# Exploring a nanobody against ribonuclease VapC

The target is ribonuclease VapC from the Terrabacteria group.

Target sequence: MKLVDANVLLYAVDRGAEHHRVAKAWLDAAIAGPETVLMPWVSLLAFVRLVTHPSVYEHPLQVGQALDVVDGWLAAAAVVAPEPDARHAARLRELLDATGRGGNLVNDAHLAALALAHRASVVTFHSDFGRFPGVTWERPD

Starting nanobody, numbered sequentially along the chain: QVQLVESGGGLVQAGGSLRLSCAASGSIDSFLAIGWYRQAPGKQRELVAAILLKDILSYADSVKGRFTLSRDNAKNTVYLQMNSLKPEDTAVYYCNVLDEGEYWGQGTQVTVSS

Folding the sequences together gives this model.
Amino acid sequence: MKLVDANVLLYAVDRGAEHHRVAKAWLDAAIAGPETVLMPWVSLLAFVRLVTHPSVYEHPLQVGQALDVVDGWLAAAAVVAPEPDARHAARLRELLDATGRGGNLVNDAHLAALALAHRASVVTFHSDFGRFPGVTWERPD
Amino acid sequence: QVQLVESGGGLVQAGGSLRLSCAASGSIDSFLAIGWYRQAPGKQRELVAAILLKDILSYADSVKGRFTLSRDNAKNTVYLQMNSLKPEDTAVYYCNVLDEGEYWGQGTQVTVSS
Repeated sequence: MKLVDANVLLYAVDRGAEHHRVAKAWLDAAIAGPETVLMPWVSLLAFVRLVTHPSVYEHPLQVGQALDVVDGWLAAAAVVAPEPDARHAARLRELLDATGRGGNLVNDAHLAALALAHRASVVTFHSDFGRFPGVTWERPD
Repeated sequence: QVQLVESGGGLVQAGGSLRLSCAASGSIDSFLAIGWYRQAPGKQRELVAAILLKDILSYADSVKGRFTLSRDNAKNTVYLQMNSLKPEDTAVYYCNVLDEGEYWGQGTQVTVSS
């Protein structure tokens, strides 16, 4: 299973972004492929907030357009939006204790906890996930 | 609440350089976006450059190739290196953070003389 970070989603849509072609190619292949693609709502909401925000983009998407993109992803047979289970808070505690930090790592630890629960690899352009014990991650090639 | 302190503005001749700094009260890795906006007299505020999701760099077309974003996570600071400055870059430059809410600095004046 692959769990998708928000930066992959944003790169896949933003034609002007540095990693657009790599992210779009990876995401299109993953959605059409046999392996489950986990798109957590924390990643989907970050995508919607950024692509619609006039302080972020000169020509932002309308909210309906952004949600049409999300609908398209979630309609794919390979795509699932994972939810935290009853052990999610315990996994967060273990991951954040191992780093000795909170604050800016909490959203990354949330993704890491979801990935552990599903035995998934986090797909991201960041390398920050190596700090979480037992979490695998990969960069779109 | 996020507090933002801008510095580095000033007067410079066309073709010159300035480096703006924005020090944030929180960790910049946790913000959805952090960046720079500018407003010239009688004009709308416009995006200059921003970091999205800690790594994605967005630049306005008018500054691409001349301006460079960078950051120092240890200091919770974002920098805007402005090279090859033109009179049309004259504006008040604002730091902006998008997180749970949107936060603005007080602004720093950049004046480019011909």

All structures and binding outcomes described here are computed predictions, not measurements.

## 1. What does L98V do?

It is predicted to weaken binding, so the starting design stays. The binder's L98, in CDR3, rests against target H53. With valine, the nanobody has no reliable modelled position, so the idea that the shorter side chain fails to reach H53 is only an inference.

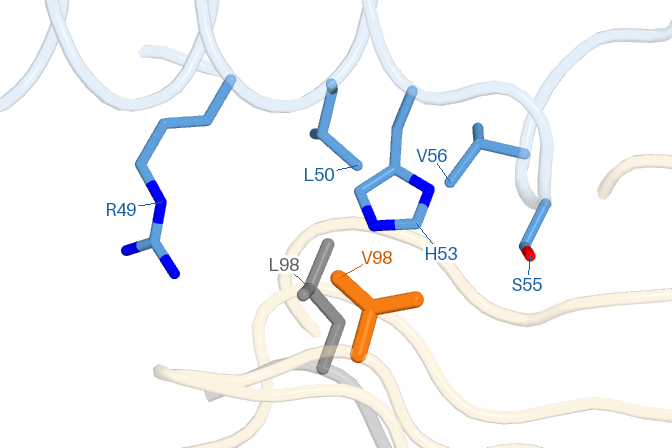
L98V is shown with the old side chain in gray, the new one in orange, and target residues including H53, S55 and V56 in blue. In every panel, a dashed line is a polar contact in that particular model; a bond that most other predictions lack is treated as absent in the text.

## 2. How does S30L+D55T fare?

The pair ranks lower than the starting design and is dropped. The binder's S30, in CDR1, touches target N104, while its D55, in CDR2, lies against target H126 and hydrogen bonds to it. The new complex is too uncertain to show which replacement matters.

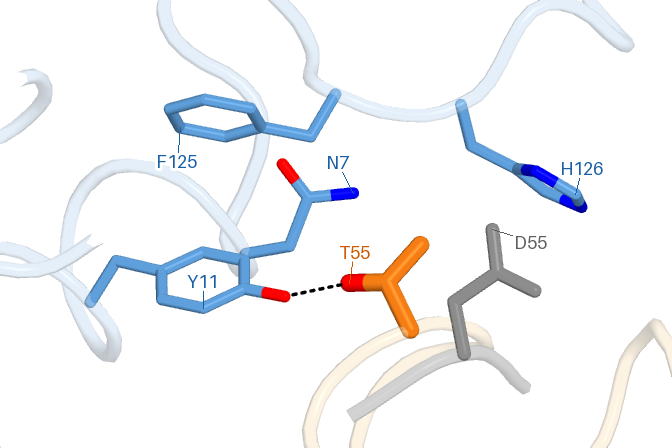
D55T is shown with target N7, Y11, F125 and H126.

## 3. What about D55T alone?

This replacement is expected to reduce affinity, and D55 stays. Again, no dependable binding arrangement emerges. Threonine lacks aspartate's charge and branches close to the backbone, so it may be a poorer hydrogen bond partner for target H126.

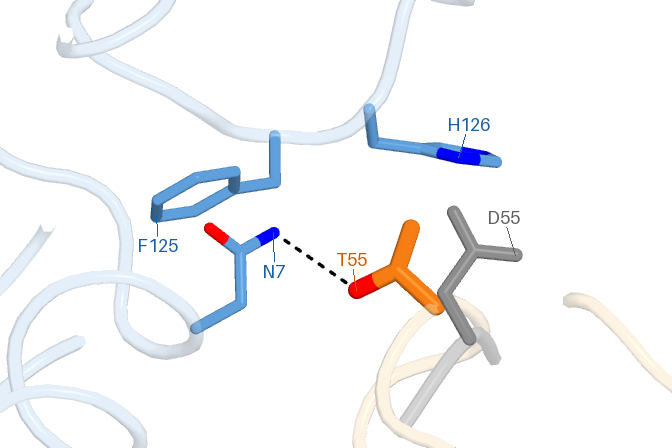
D55T appears beside target N7, F125 and H126.

## 4. What happens with L53V?

L53V is computed to be unfavorable and is set aside. The binder's L53, in CDR2, nestles among the target's helical residues A6, N7, L10 and L50, and its backbone hydrogen bonds to target H126. Valine may underfill this largely nonpolar pocket, though the variant cannot be placed with confidence.

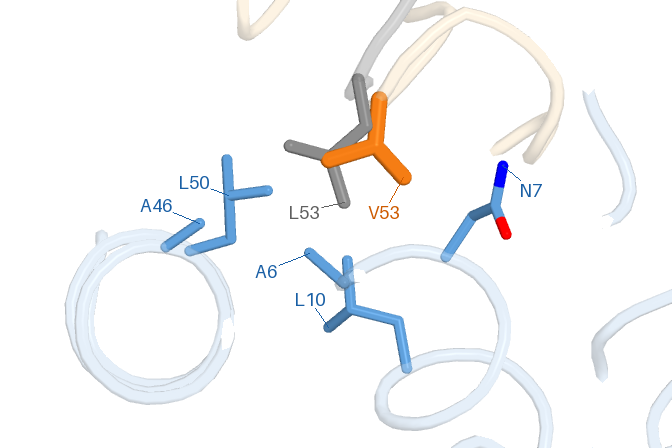
L53V is drawn among target A6, N7, L10, A46 and L50.

## 5. How does D99Y compare?

It is predicted to strengthen binding and becomes the best design so far. This CDR3 position hydrogen bonds to target R49 through its backbone both before and after, so the local contacts do not explain the gain. Elsewhere, binder D61 no longer sits close to the similarly charged target E58, which may ease repulsion.

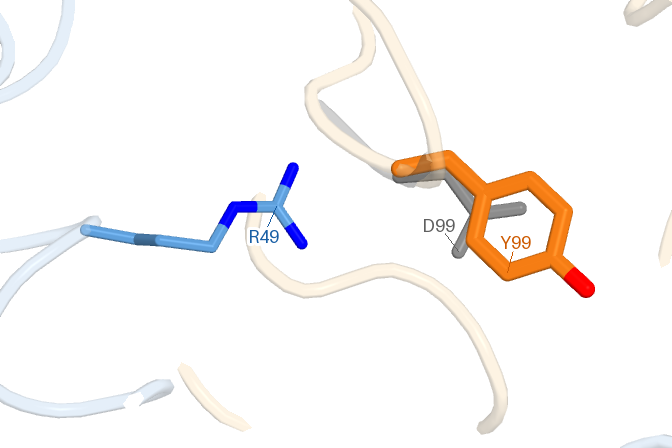
D99Y is shown with target R49.

## 6. What is the effect of S58N?

S58N is expected to enhance affinity and is carried forward with D99Y. Serine at this CDR2 position has no consistent contact with the target. Asparagine hydrogen bonds to the backbone of target V56 and leans on target Y57, suggesting that its longer side chain bridges a gap to this loop. The gain comes even though binder D61 is again near target E58.

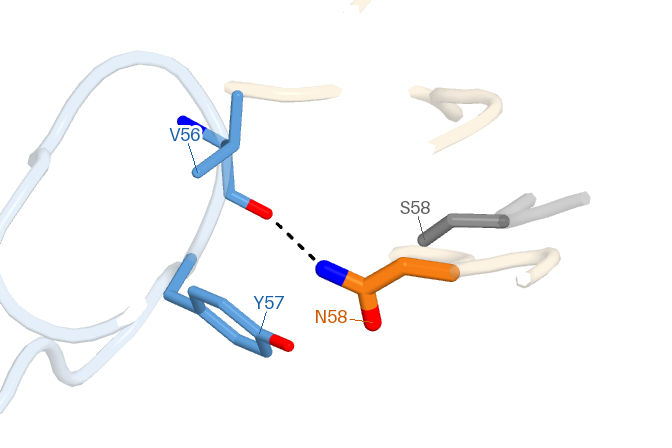
S58N appears with target V56 and Y57.

## 7. What does L53W do?

It ranks far lower than the best design so far, so leucine stays. Tryptophan keeps contact with target A6 and N7, reaches A46 and hydrogen bonds to D5. However, it loses target L10, L50 and the backbone bond to H126, while binder L52 also parts from L10. The large ring system probably cannot settle where leucine does.

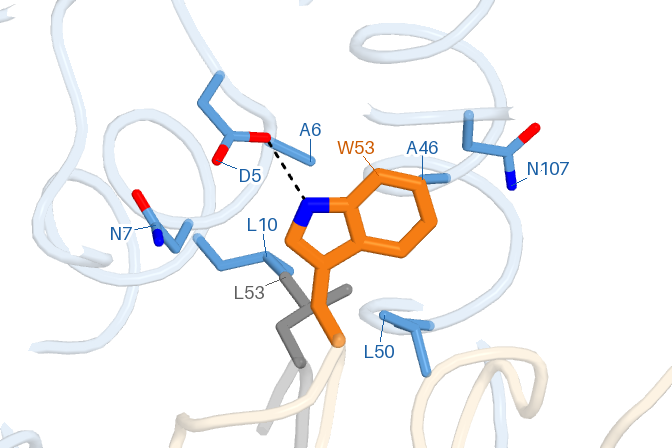
L53W is drawn among target residues including D5, A6, N7, L10, A46 and L50.

## 8. How does Y99W fare?

Predicted binding is about the same, and Y99 is retained. Both aromatic residues make the same backbone hydrogen bond to target R49, and the larger ring finds no additional partner.

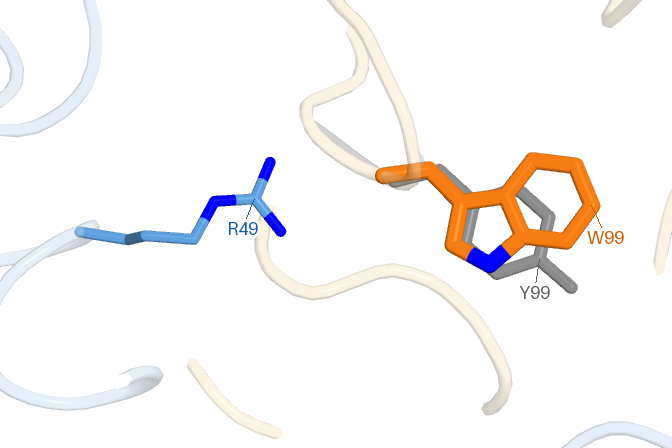
Y99W is shown beside target R49.

## 9. What happens with N96R?

N96R is expected to hurt binding greatly and is discarded. The binder's N96, in CDR3, only grazes target S55. A long, charged arginine might crowd that target loop or disturb CDR3 itself, but the modelled complex is too unreliable to tell.

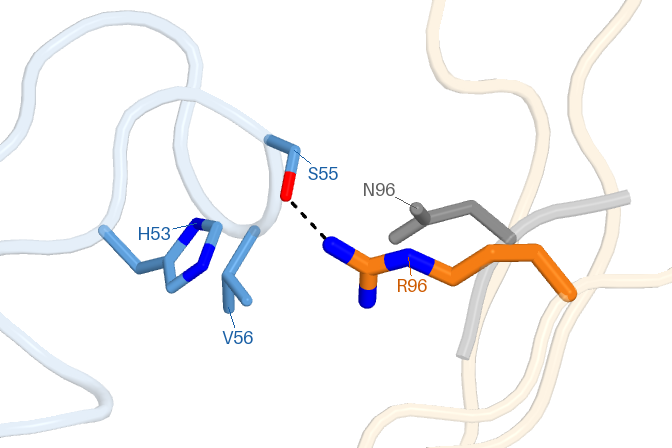
N96R appears with target H53, S55 and V56.

## 10. How does Y99W+E102I compare?

The pair is computed to be strongly unfavorable, and neither replacement is kept. Binder W99 preserves the backbone bond to target R49. Further along CDR3, isoleucine trades the hydrogen bond between E102 and target S55 for contact with target H53. Since Y99W alone changes little, E102I is the likely cause, perhaps because a nonpolar side chain cannot supply that bond.

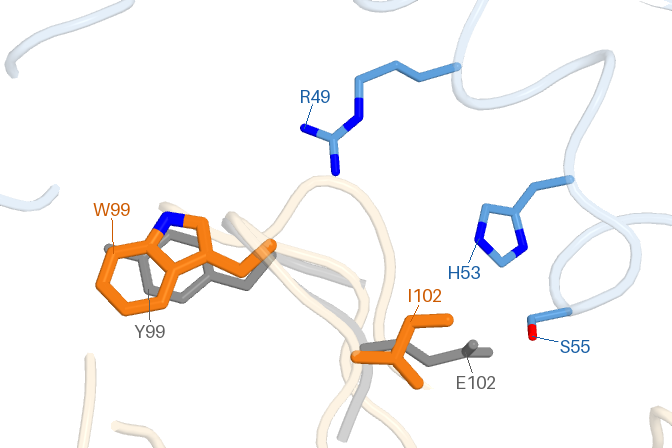
Y99W+E102I is drawn with target R49, H53 and S55.

## 11. What is the effect of L53H?

It is predicted to weaken binding sharply and is rejected. Histidine keeps the backbone bond to target H126 and the contact with A6, but loses N7, L10 and L50. Binder L52 also loses target L10. A flat, polar ring seems a poor substitute for leucine against these greasy side chains.

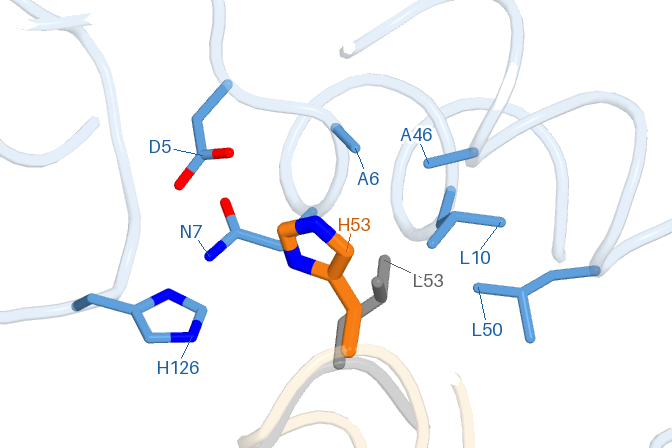
L53H is shown among target residues including A6, N7, L10, L50 and H126.

## 12. What does S30T+L53E do?

This design ranks far lower, leaving the best design so far unchanged. Binder T30 keeps target N104 and adds G103. Binder E53 still touches target A6, L10 and L50, but loses N7 and brings its negative charge near target D5, while binder L52 loses L10. Charge burial and repulsion are plausible causes, although neither replacement is tested alone.

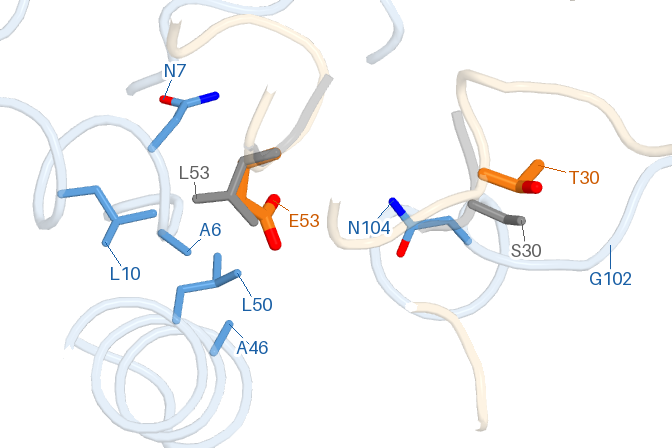
S30T+L53E appears with target residues including A6, N7, L10, L50 and N104.

## 13. How does G101Y fare?

It leaves expected affinity essentially unchanged, so glycine remains. Either residue at this CDR3 position merely brushes target R49, suggesting that the added ring has little to engage.

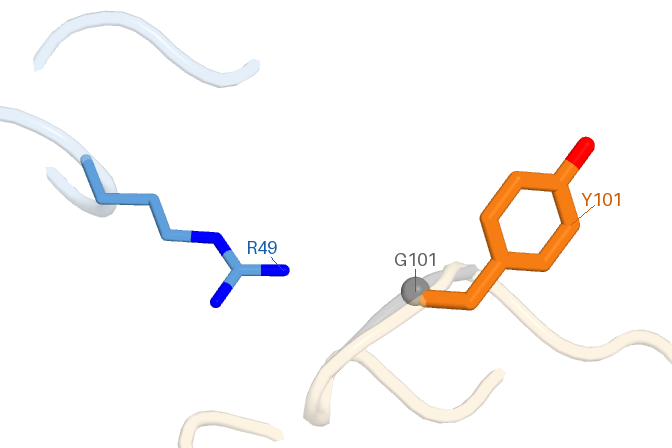
G101Y is drawn beside target R49.

## 14. What happens with S30G?

S30G ranks about level with the best design so far and is not adopted. Removing the side chain leaves only a faint contact with target N104. Meanwhile, the backbone of binder S27 hydrogen bonds to N104, and binder Y99 both bonds to it and rests against it, which may offset the loss.

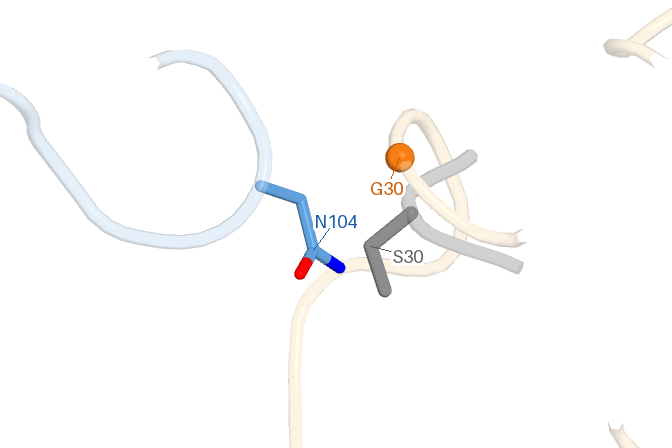
S30G is shown with target N104.

## 15. How does L32E+K54R compare?

The pair is expected to help binding, and both replacements join D99Y and S58N. In CDR1, binder L32 lies against target A46, R49 and L50. Glutamate gives up A46, keeps the others and adds a salt bridge to R49.

In CDR2, binder K54 forms salt bridges with target D108 and D128 and touches H126. Arginine loses D128 but keeps the rest and adds a hydrogen bond to H126.

Elsewhere, binder L47 gains target E58, binder L52 loses target L10, and binder Y99 loses its bond to target R49. The new polar pairings may outweigh the losses, but neither replacement can be credited separately.

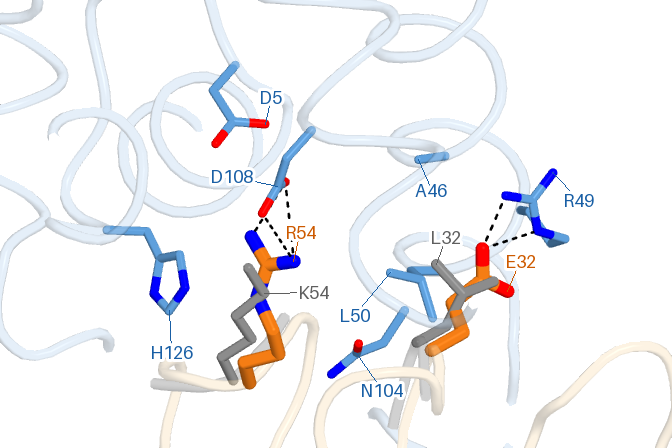
L32E+K54R is drawn with target residues including A46, R49, L50, D108 and H126.

## 16. What is the effect of D29F+E102Q?

Together they are expected to reduce affinity, and both are dropped. In CDR1, binder D29 hardly meets target N104, whereas F29 makes a backbone hydrogen bond to it. Binder R54 also gains contact with N104, and binder Q102 preserves the hydrogen bond to target S55. These contacts do not account for the decline.

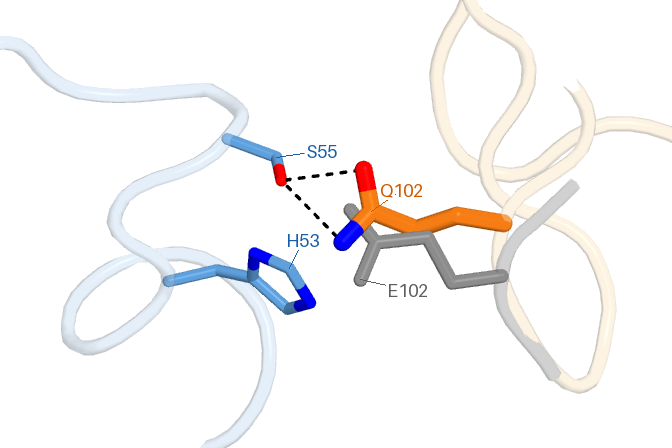
E102Q appears beside target H53 and S55.

## 17. What about D29F alone?

It ranks lower than the best design so far, so D29 stays. Phenylalanine lies against target N104 and bonds to it through the backbone, so the added contact brings no net benefit. Losing aspartate's charge or exposing a nonpolar ring might be the cost. D29F could therefore explain the previous result, leaving the effect of E102Q unresolved.

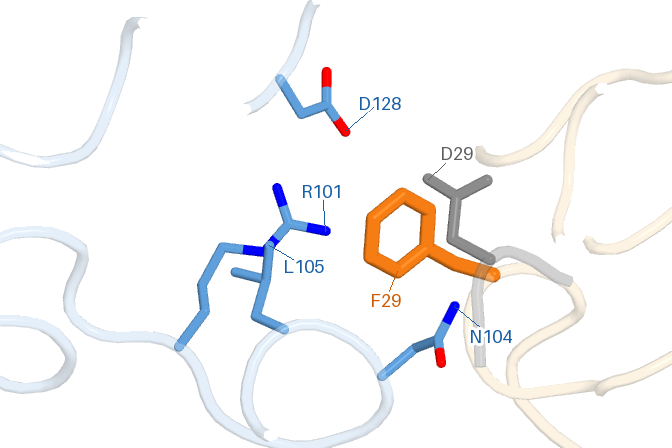
D29F is shown with target R101, N104, L105 and D128.

## 18. What does D29F+Y99D do?

The combination is computed to be unfavorable and is not kept. Binder F29 again makes its backbone bond to target N104, this time resting on target L105. Neither tyrosine nor aspartate at binder position 99 holds a lasting contact here, and binder L47 loses target V56. Because D29F alone also ranks lower, the effect of restoring D99 is unclear.

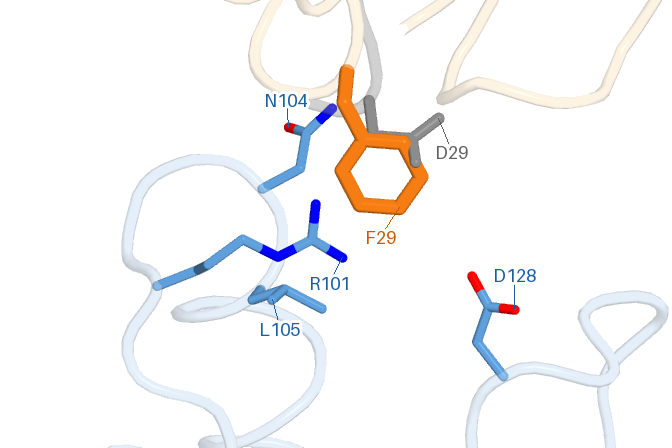
D29F is drawn among target R101, N104, L105 and D128.

## Which design ranks highest overall?

Design 15, carrying L32E+K54R+S58N+D99Y, is the best and ranks far higher than the start. Its interface is predicted with moderate confidence.

Final sequence: QVQLVESGGGLVQAGGSLRLSCAASGSIDSFEAIGWYRQAPGKQRELVAAILLRDILNYADSVKGRFTLSRDNAKNTVYLQMNSLKPEDTAVYYCNVLYEGEYWGQGTQVTVSS

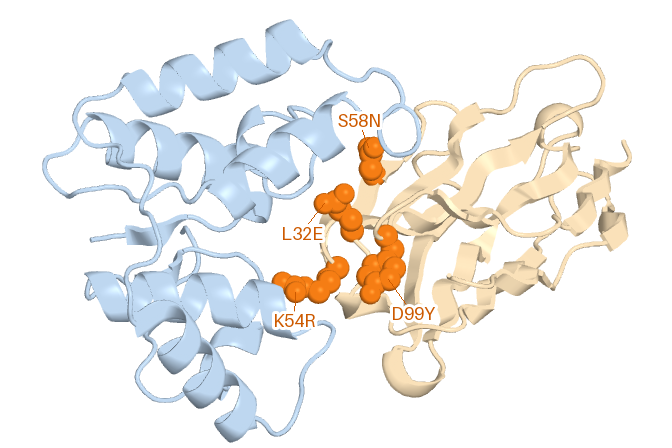
The whole final complex shows the target in pale blue and the binder in pale orange, with the side chains of L32E+K54R+S58N+D99Y as orange spheres.

## What does this target want from a binder?

The predictions favor an interface centered on CDR2. Leucine at binder position 53 suits the pocket formed by target A6, N7, L10 and L50, with nonpolar binder L52 and I56 alongside. Around this core they favor matched polar partners: binder D55 for target H126 and, tested only together, binder E32 and R54 for target R49 and D108.

Along the target loop from H53 to Y57, the favored design offers hydrogen bonds from binder Y37, N58 and E102, with nonpolar support from L47 and L98. Tyrosine and tryptophan rank alike at binder position 99, though the reason for tyrosine's initial gain is uncertain.

The predictions argue against smaller, bulkier or polar side chains at binder position 53. They also disfavor threonine at 55, valine at 98, arginine at 96, phenylalanine at 29 and probably isoleucine at 102.